Engineer: The target is a phage tail assembly protein from Marinobacter sp.

Target sequence: MTEDKKLILSTQKSIHKPIEIEIDGKTYQNRPLSRTTFDEVKKYEKDALKGDIEALYNQVQVLFGVPIEVLNKIDVRDINTLITYTMEQIFKSSAKTEKEKAEKNGSKPGQPSSA

Starting minibinder sequence: SAELDKKMEEKAKEALEKIERLVAENAEEISQLPKDHQRLLYAPLMFLLKGEVALSTPENEEEIDAIFDNIMKEARERVEASKEYLEKLKAQ

The two are predicted to dock like this:
Amino acid sequence: MTEDKKLILSTQKSIHKPIEIEIDGKTYQNRPLSRTTFDEVKKYEKDALKGDIEALYNQVQVLFGVPIEVLNKIDVRDINTLITYTMEQIFKSSAKTEKEKAEKNGSKPGQPSSA
Amino acid sequence: SAELDKKMEEKAKEALEKIERLVAENAEEISQLPKDHQRLLYAPLMFLLKGEVALSTPENEEEIDAIFDNIMKEARERVEASKEYLEKLKAQ
């Protein structure tokens, strides 16, 4: 009777638009931000805060599926930039959240003040 | 439910303000860290907040409170980890 619109989900790809990066001409997309992936990224972030540089590279591997041997050739400062970019962009599709930050006018969206 | 979603949004705004205050209260110490390390703190705190809000499915207000208590606990632990790293750098 009624047409069913079935929501089709995948553990391999999100229905939401991914962040896309390019390394040496090859394109990678972030993996679905599942509870598992989010928890792994949080763990590596804690390790990085303690000075574990390898944890920075591991975060990119988890987020984008880039082979570690490719990542190991990338300047660690560029790895930091990529992680920061990803964290700033991955939730940007939430137009309501961006609108609320803009309306607060004195908030420092995406970057806290050191003052 | 729509009522719980609204509560989550209100708590998220409060948590954002608390995180900004936490960072501001530690600003002088944090400013002594290498610039790249400071970025490891700021963006990840926003990622923590937004990710937990997006991934959580609380069934009542008590679960909402627990989610945000945990977010703030983890945010404080990350600020402390940064200060401990700063002390390691000073000892070199």

Analyst: Every structure and effect here comes from a model's prediction of the interface, not from measurement.

Engineer: What happens with A24E and K50E in the binder?

Analyst: Predicted binding is improved, and both join the parent sequence. Position 24, in helix 1, has no consistent target contact either way. Position 50, in helix 2, rests against target F91 as lysine or glutamate. Elsewhere, binder L40 now meets target N80, binder L41 meets target L49, and binder R78 forms a salt bridge with target E45. Neither substitution can be credited alone.

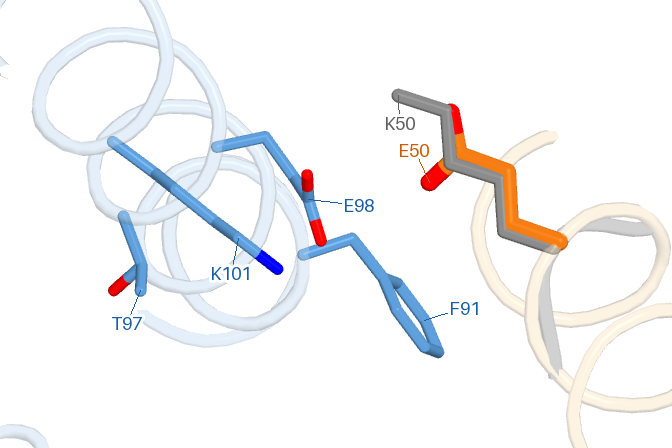
Binder K50E with target F91, T97, E98 and K101, showing the old side chain in gray, the new in orange and target residues in blue. Each close-up shows one of several predicted models, with close polar atoms joined by dashes; a bond that most other predictions lack is treated as absent in the text.

Engineer: What does L55Y do in helix 2?

Analyst: It comes out behind in the prediction, so L55 stays. The leucine lies against target R35 and F38. Tyrosine also reaches target L33, S34 and F91, and hydrogen bonds to the L33 backbone. But the binder shifts: although its R39 gains a salt bridge with target E88, its H37 and L41 leave target L49, and its L40 leaves target L56. Accommodating the ring may cost more than it gains.

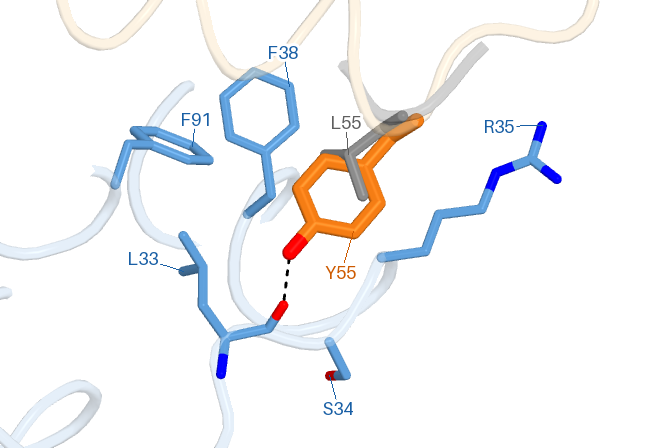
Binder L55Y with target L33, S34, R35, F38 and F91.

Engineer: And R39Y together with L48M?

Analyst: Predicted binding is greatly reduced, and neither is kept. In the parent's helix 2, R39 only grazes target T84, and L48 grazes target F38 and K42. The variant cannot be placed reliably on the target, so there are no new contacts to explain the loss or assign the blame.

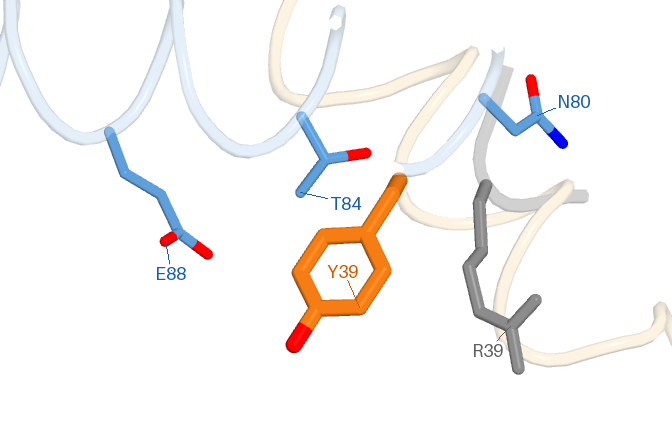
Binder R39Y with target N80, T84 and E88.

Engineer: How does Y85Q fare, in helix 3?

Analyst: It falls far behind in the prediction and is dropped. Binder Y85 lies against target K50 and G51, whereas the glutamine variant has no dependable placement. A broad ring can cover a lysine's hydrocarbon stem and a glycine's exposed backbone, which a smaller, polar amide probably does poorly.

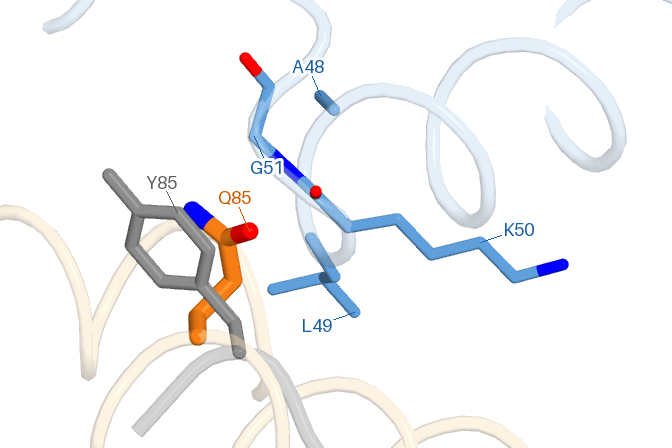
Binder Y85Q, overlaid on the parent's pose, with target A48, L49, K50 and G51.

Engineer: What about a step combining E77M and A81G?

Analyst: The pair sharply reduces predicted binding, so the parent sequence stands. In helix 3, binder E77 forms a salt bridge with target K46, and binder A81 touches target K50. The variant's position on the target is uncertain. Methionine removes a charge, while glycine removes a methyl group and tends to loosen helices, so either could contribute.

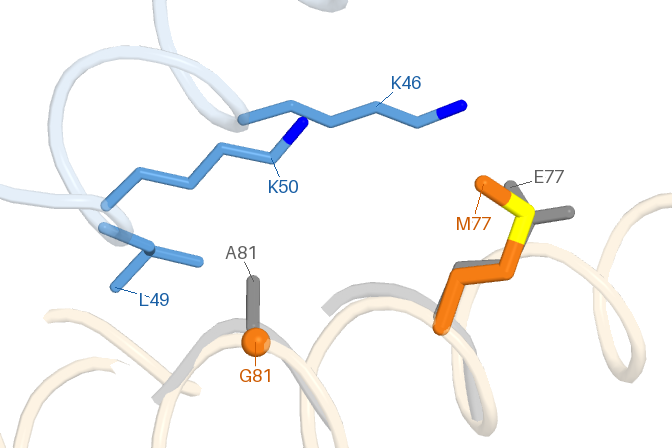
Binder A81G and E77M, overlaid on the parent's pose, with target K46, L49 and K50.

Engineer: What does L48Y do on its own?

Analyst: It comes out far behind in the prediction and is discarded. Where leucine only brushes target F38 and K42, tyrosine presses against both and against target E45, to which it also hydrogen bonds. Those added contacts don't explain the loss. Possibly the ring crowds K42 and E45, which already form salt bridges with the binder.

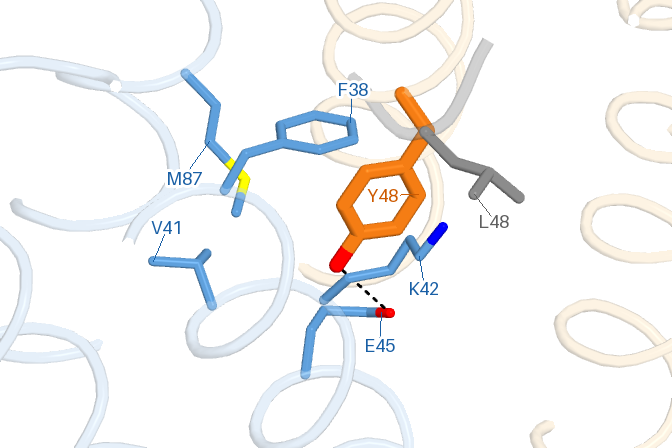
Binder L48Y with target F38, V41, K42, E45 and M87.

Engineer: And changing binder position 50 again, with E50M?

Analyst: Predicted binding is strongly reduced, so E50 remains. Glutamate sits against target F91, but methionine meets target F38, M87 and I90, with the binder docked differently. A hydrophobic side chain here may compete for the patch that binder F47 normally occupies.

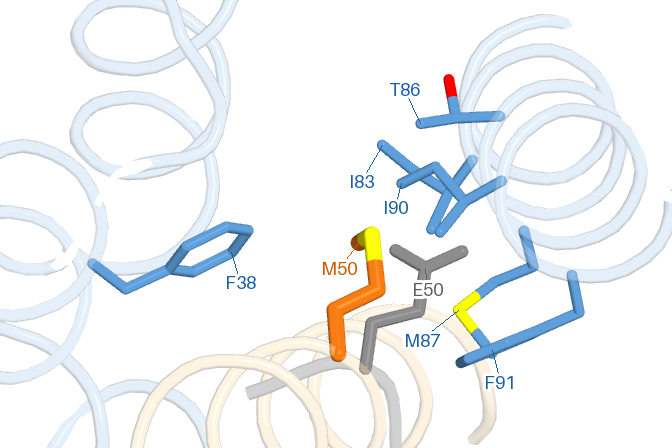
Binder E50M, with the parent overlaid on the new pose, beside target F38, I83, T86, M87, I90 and F91.

Engineer: How do A43M and A81T do together?

Analyst: They land far behind in the prediction, and both alanines stay. Binder A43 sits against target T84 and binder A81 against target K50, while the variant yields no trustworthy arrangement. Larger side chains may not fit these spots, and threonine suits a helix less well than alanine, but this step cannot separate the effects.

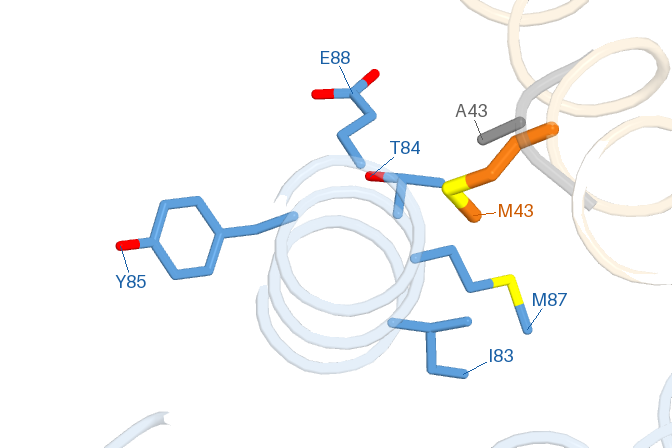
Binder A43M, overlaid on the parent's pose, with target I83, T84, Y85, M87 and E88.

Engineer: What comes of R39G?

Analyst: Predicted binding is much reduced, and R39 is retained. Both residues only skim target T84, and binder H37 even gains a hydrogen bond to the backbone of target L49, so the contacts don't account for it. Glycine may destabilize helix 2, or the positive charge may be useful near target E88.

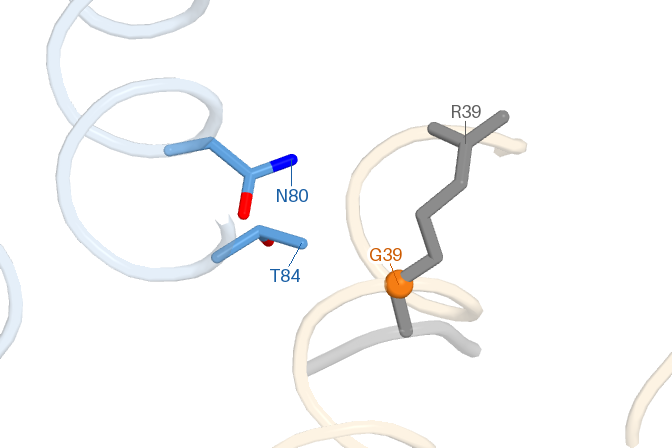
Binder R39G with target N80 and T84.

Engineer: What about L48V?

Analyst: Predicted binding is essentially unchanged, and the parent sequence keeps L48. Valine rests on target K42, replacing leucine's faint contact with target F38 and K42, and binder E74 also settles against that lysine. Given the tyrosine result, position 48 seems to accept a compact aliphatic side chain more readily than a large ring.

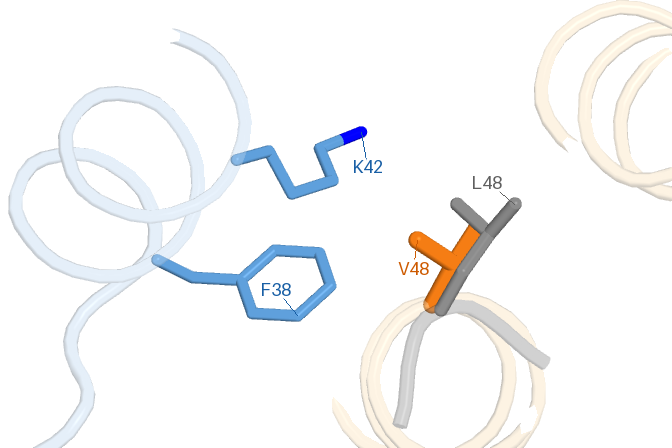
Binder L48V with target F38 and K42.

Engineer: And S82A, in helix 3?

Analyst: It comes out ahead in the prediction and enters the parent sequence. Serine and alanine both make only marginal contact with target L49, while binder H37 gains a hydrogen bond to that residue's backbone. The same bond appears with R39G, so it is hardly a sufficient explanation. Alanine's preference for helices may help steady the binder.

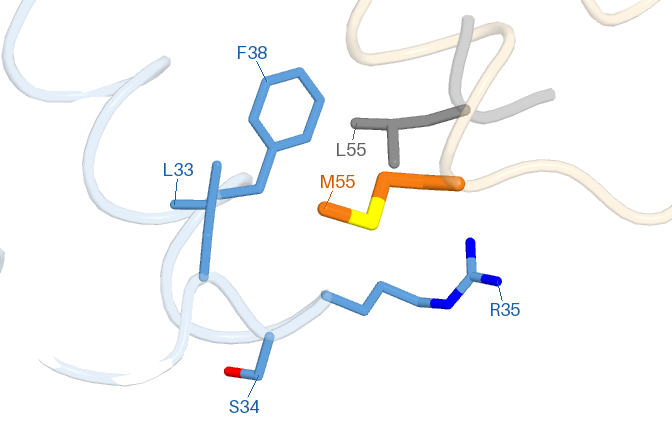
Binder S82A, with the previous parent overlaid on the new pose, beside target L49.

Engineer: What does P44T do, in helix 2?

Analyst: Predicted binding is greatly improved, and T44 is carried forward. Threonine contacts target E45 and M87 just as proline does, and binder L40 gains contact with target L49. Proline lacks the amide hydrogen needed for a helical hydrogen bond, so replacing it plausibly lets helix 2 sit better against the target.

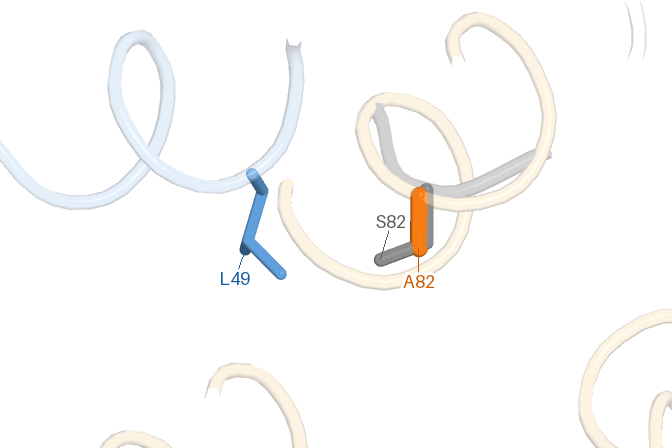
Binder position 82 in the earlier substitution S82A, beside target L49.



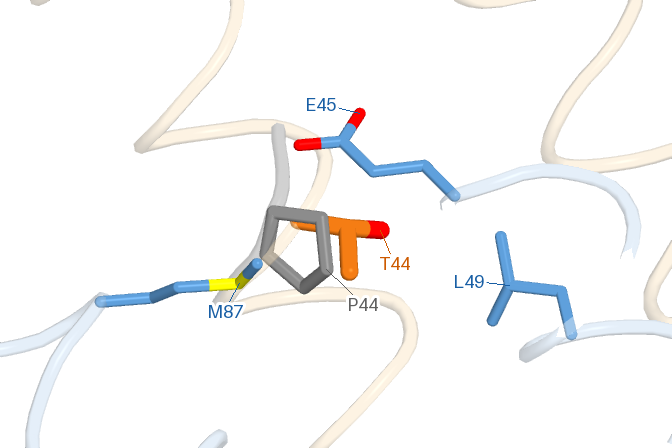
Binder P44T with target E45, L49 and M87.

Engineer: And T44H at the same position?

Analyst: The two are about level in the prediction, so T44 stays. Histidine keeps the contacts with target E45 and M87, reaches target L49 and hydrogen bonds to target Q59. Binder L48 also meets target K42, and binder A81 meets target L49. That such different side chains do equally well suggests the earlier gain comes mainly from removing proline.

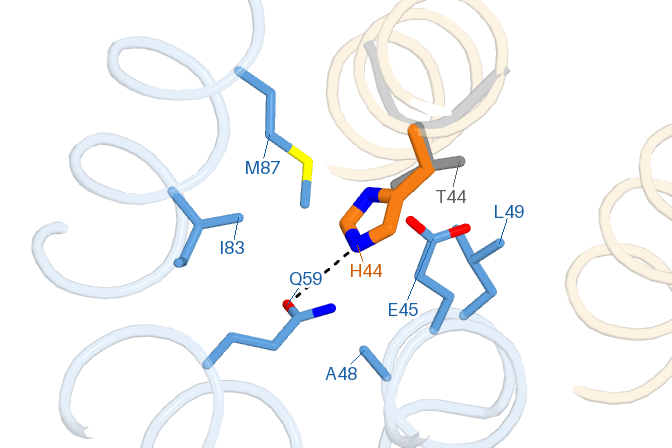
Binder T44H with target E45, A48, L49, Q59, I83 and M87.

Engineer: What happens with A43F plus R78Q?

Analyst: Predicted binding is heavily reduced, and neither is adopted. Phenylalanine extends position 43 from target T84 to M87 and E88. Glutamine at 78 still touches target L49 but loses arginine's packing and salt bridge with target E45. Binder T44 and A81 gain contact with target L49, yet T44 leaves target M87 and binder F47 leaves target L33. The added bulk, the lost charge pair or both could be responsible.

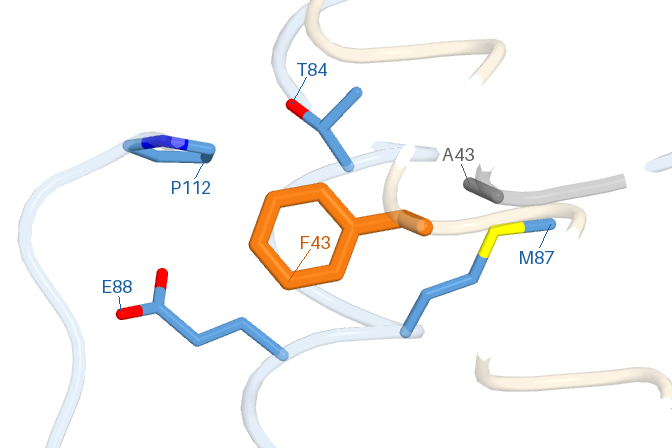
Binder A43F with target T84, M87, E88 and P112.

Engineer: How does E77S fare?

Analyst: It leaves predicted binding about the same, and E77 stays. A hydrogen bond to target K46 replaces the salt bridge. Binder T44 trades target M87 for L49, and binder L40 loses target L56. The charge at 77 appears dispensable, at least when a polar contact remains.

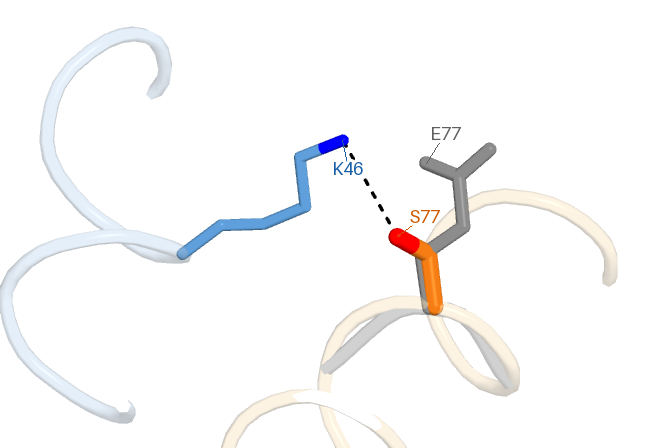
Binder E77S with target K46.

Engineer: Which design is best overall?

Analyst: The one carrying A24E, P44T, K50E and S82A. It comes out far ahead of the start in the prediction, with a confidently modelled interface.

Final sequence: SAELDKKMEEKAKEALEKIERLVEENAEEISQLPKDHQRLLYATLMFLLEGEVALSTPENEEEIDAIFDNIMKEARERVEAAKEYLEKLKAQ

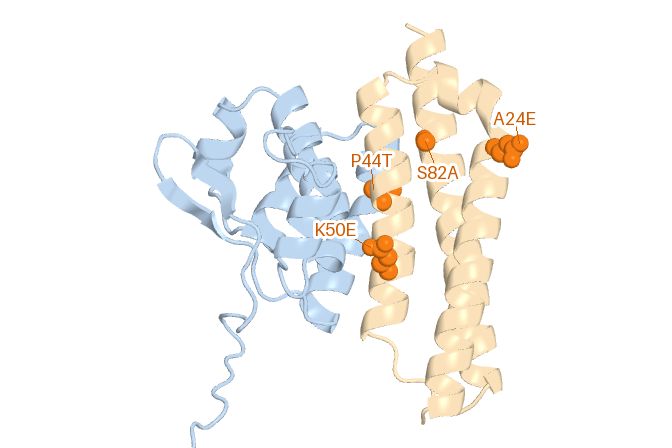
The final complex, with the target in pale blue, the binder in pale orange and side chains that differ from the start as orange spheres.

Engineer: What does this target want from a binder?

Analyst: The predictions favor a hydrophobic face on helix 2 with charged residues around it. Binder F47, never varied here, lies among target L33, F38, V41, M87, I90 and F91, while binder L40 and L41 cover target L49. Salt bridges link binder R39 to target E88, binder E52 to target R35 and K42, binder E74 to target K42, and binder R78 to target E45.

On the binder, they also favor threonine or histidine over proline at 44, leucine at 55, leucine or valine at 48, alanine at 82, and tyrosine at 85 against target K50 and G51. Position 77 accepts glutamate or serine.

They argue against glycine at binder position 39, tyrosine at 48, methionine at 50, tyrosine or methionine at 55, and glutamine at 85. Keeping alanine at 43 and 81 looks prudent, though that evidence comes only from paired substitutions. Extra contacts alone are a poor guide, since several larger side chains touch more of the target without improving predicted binding.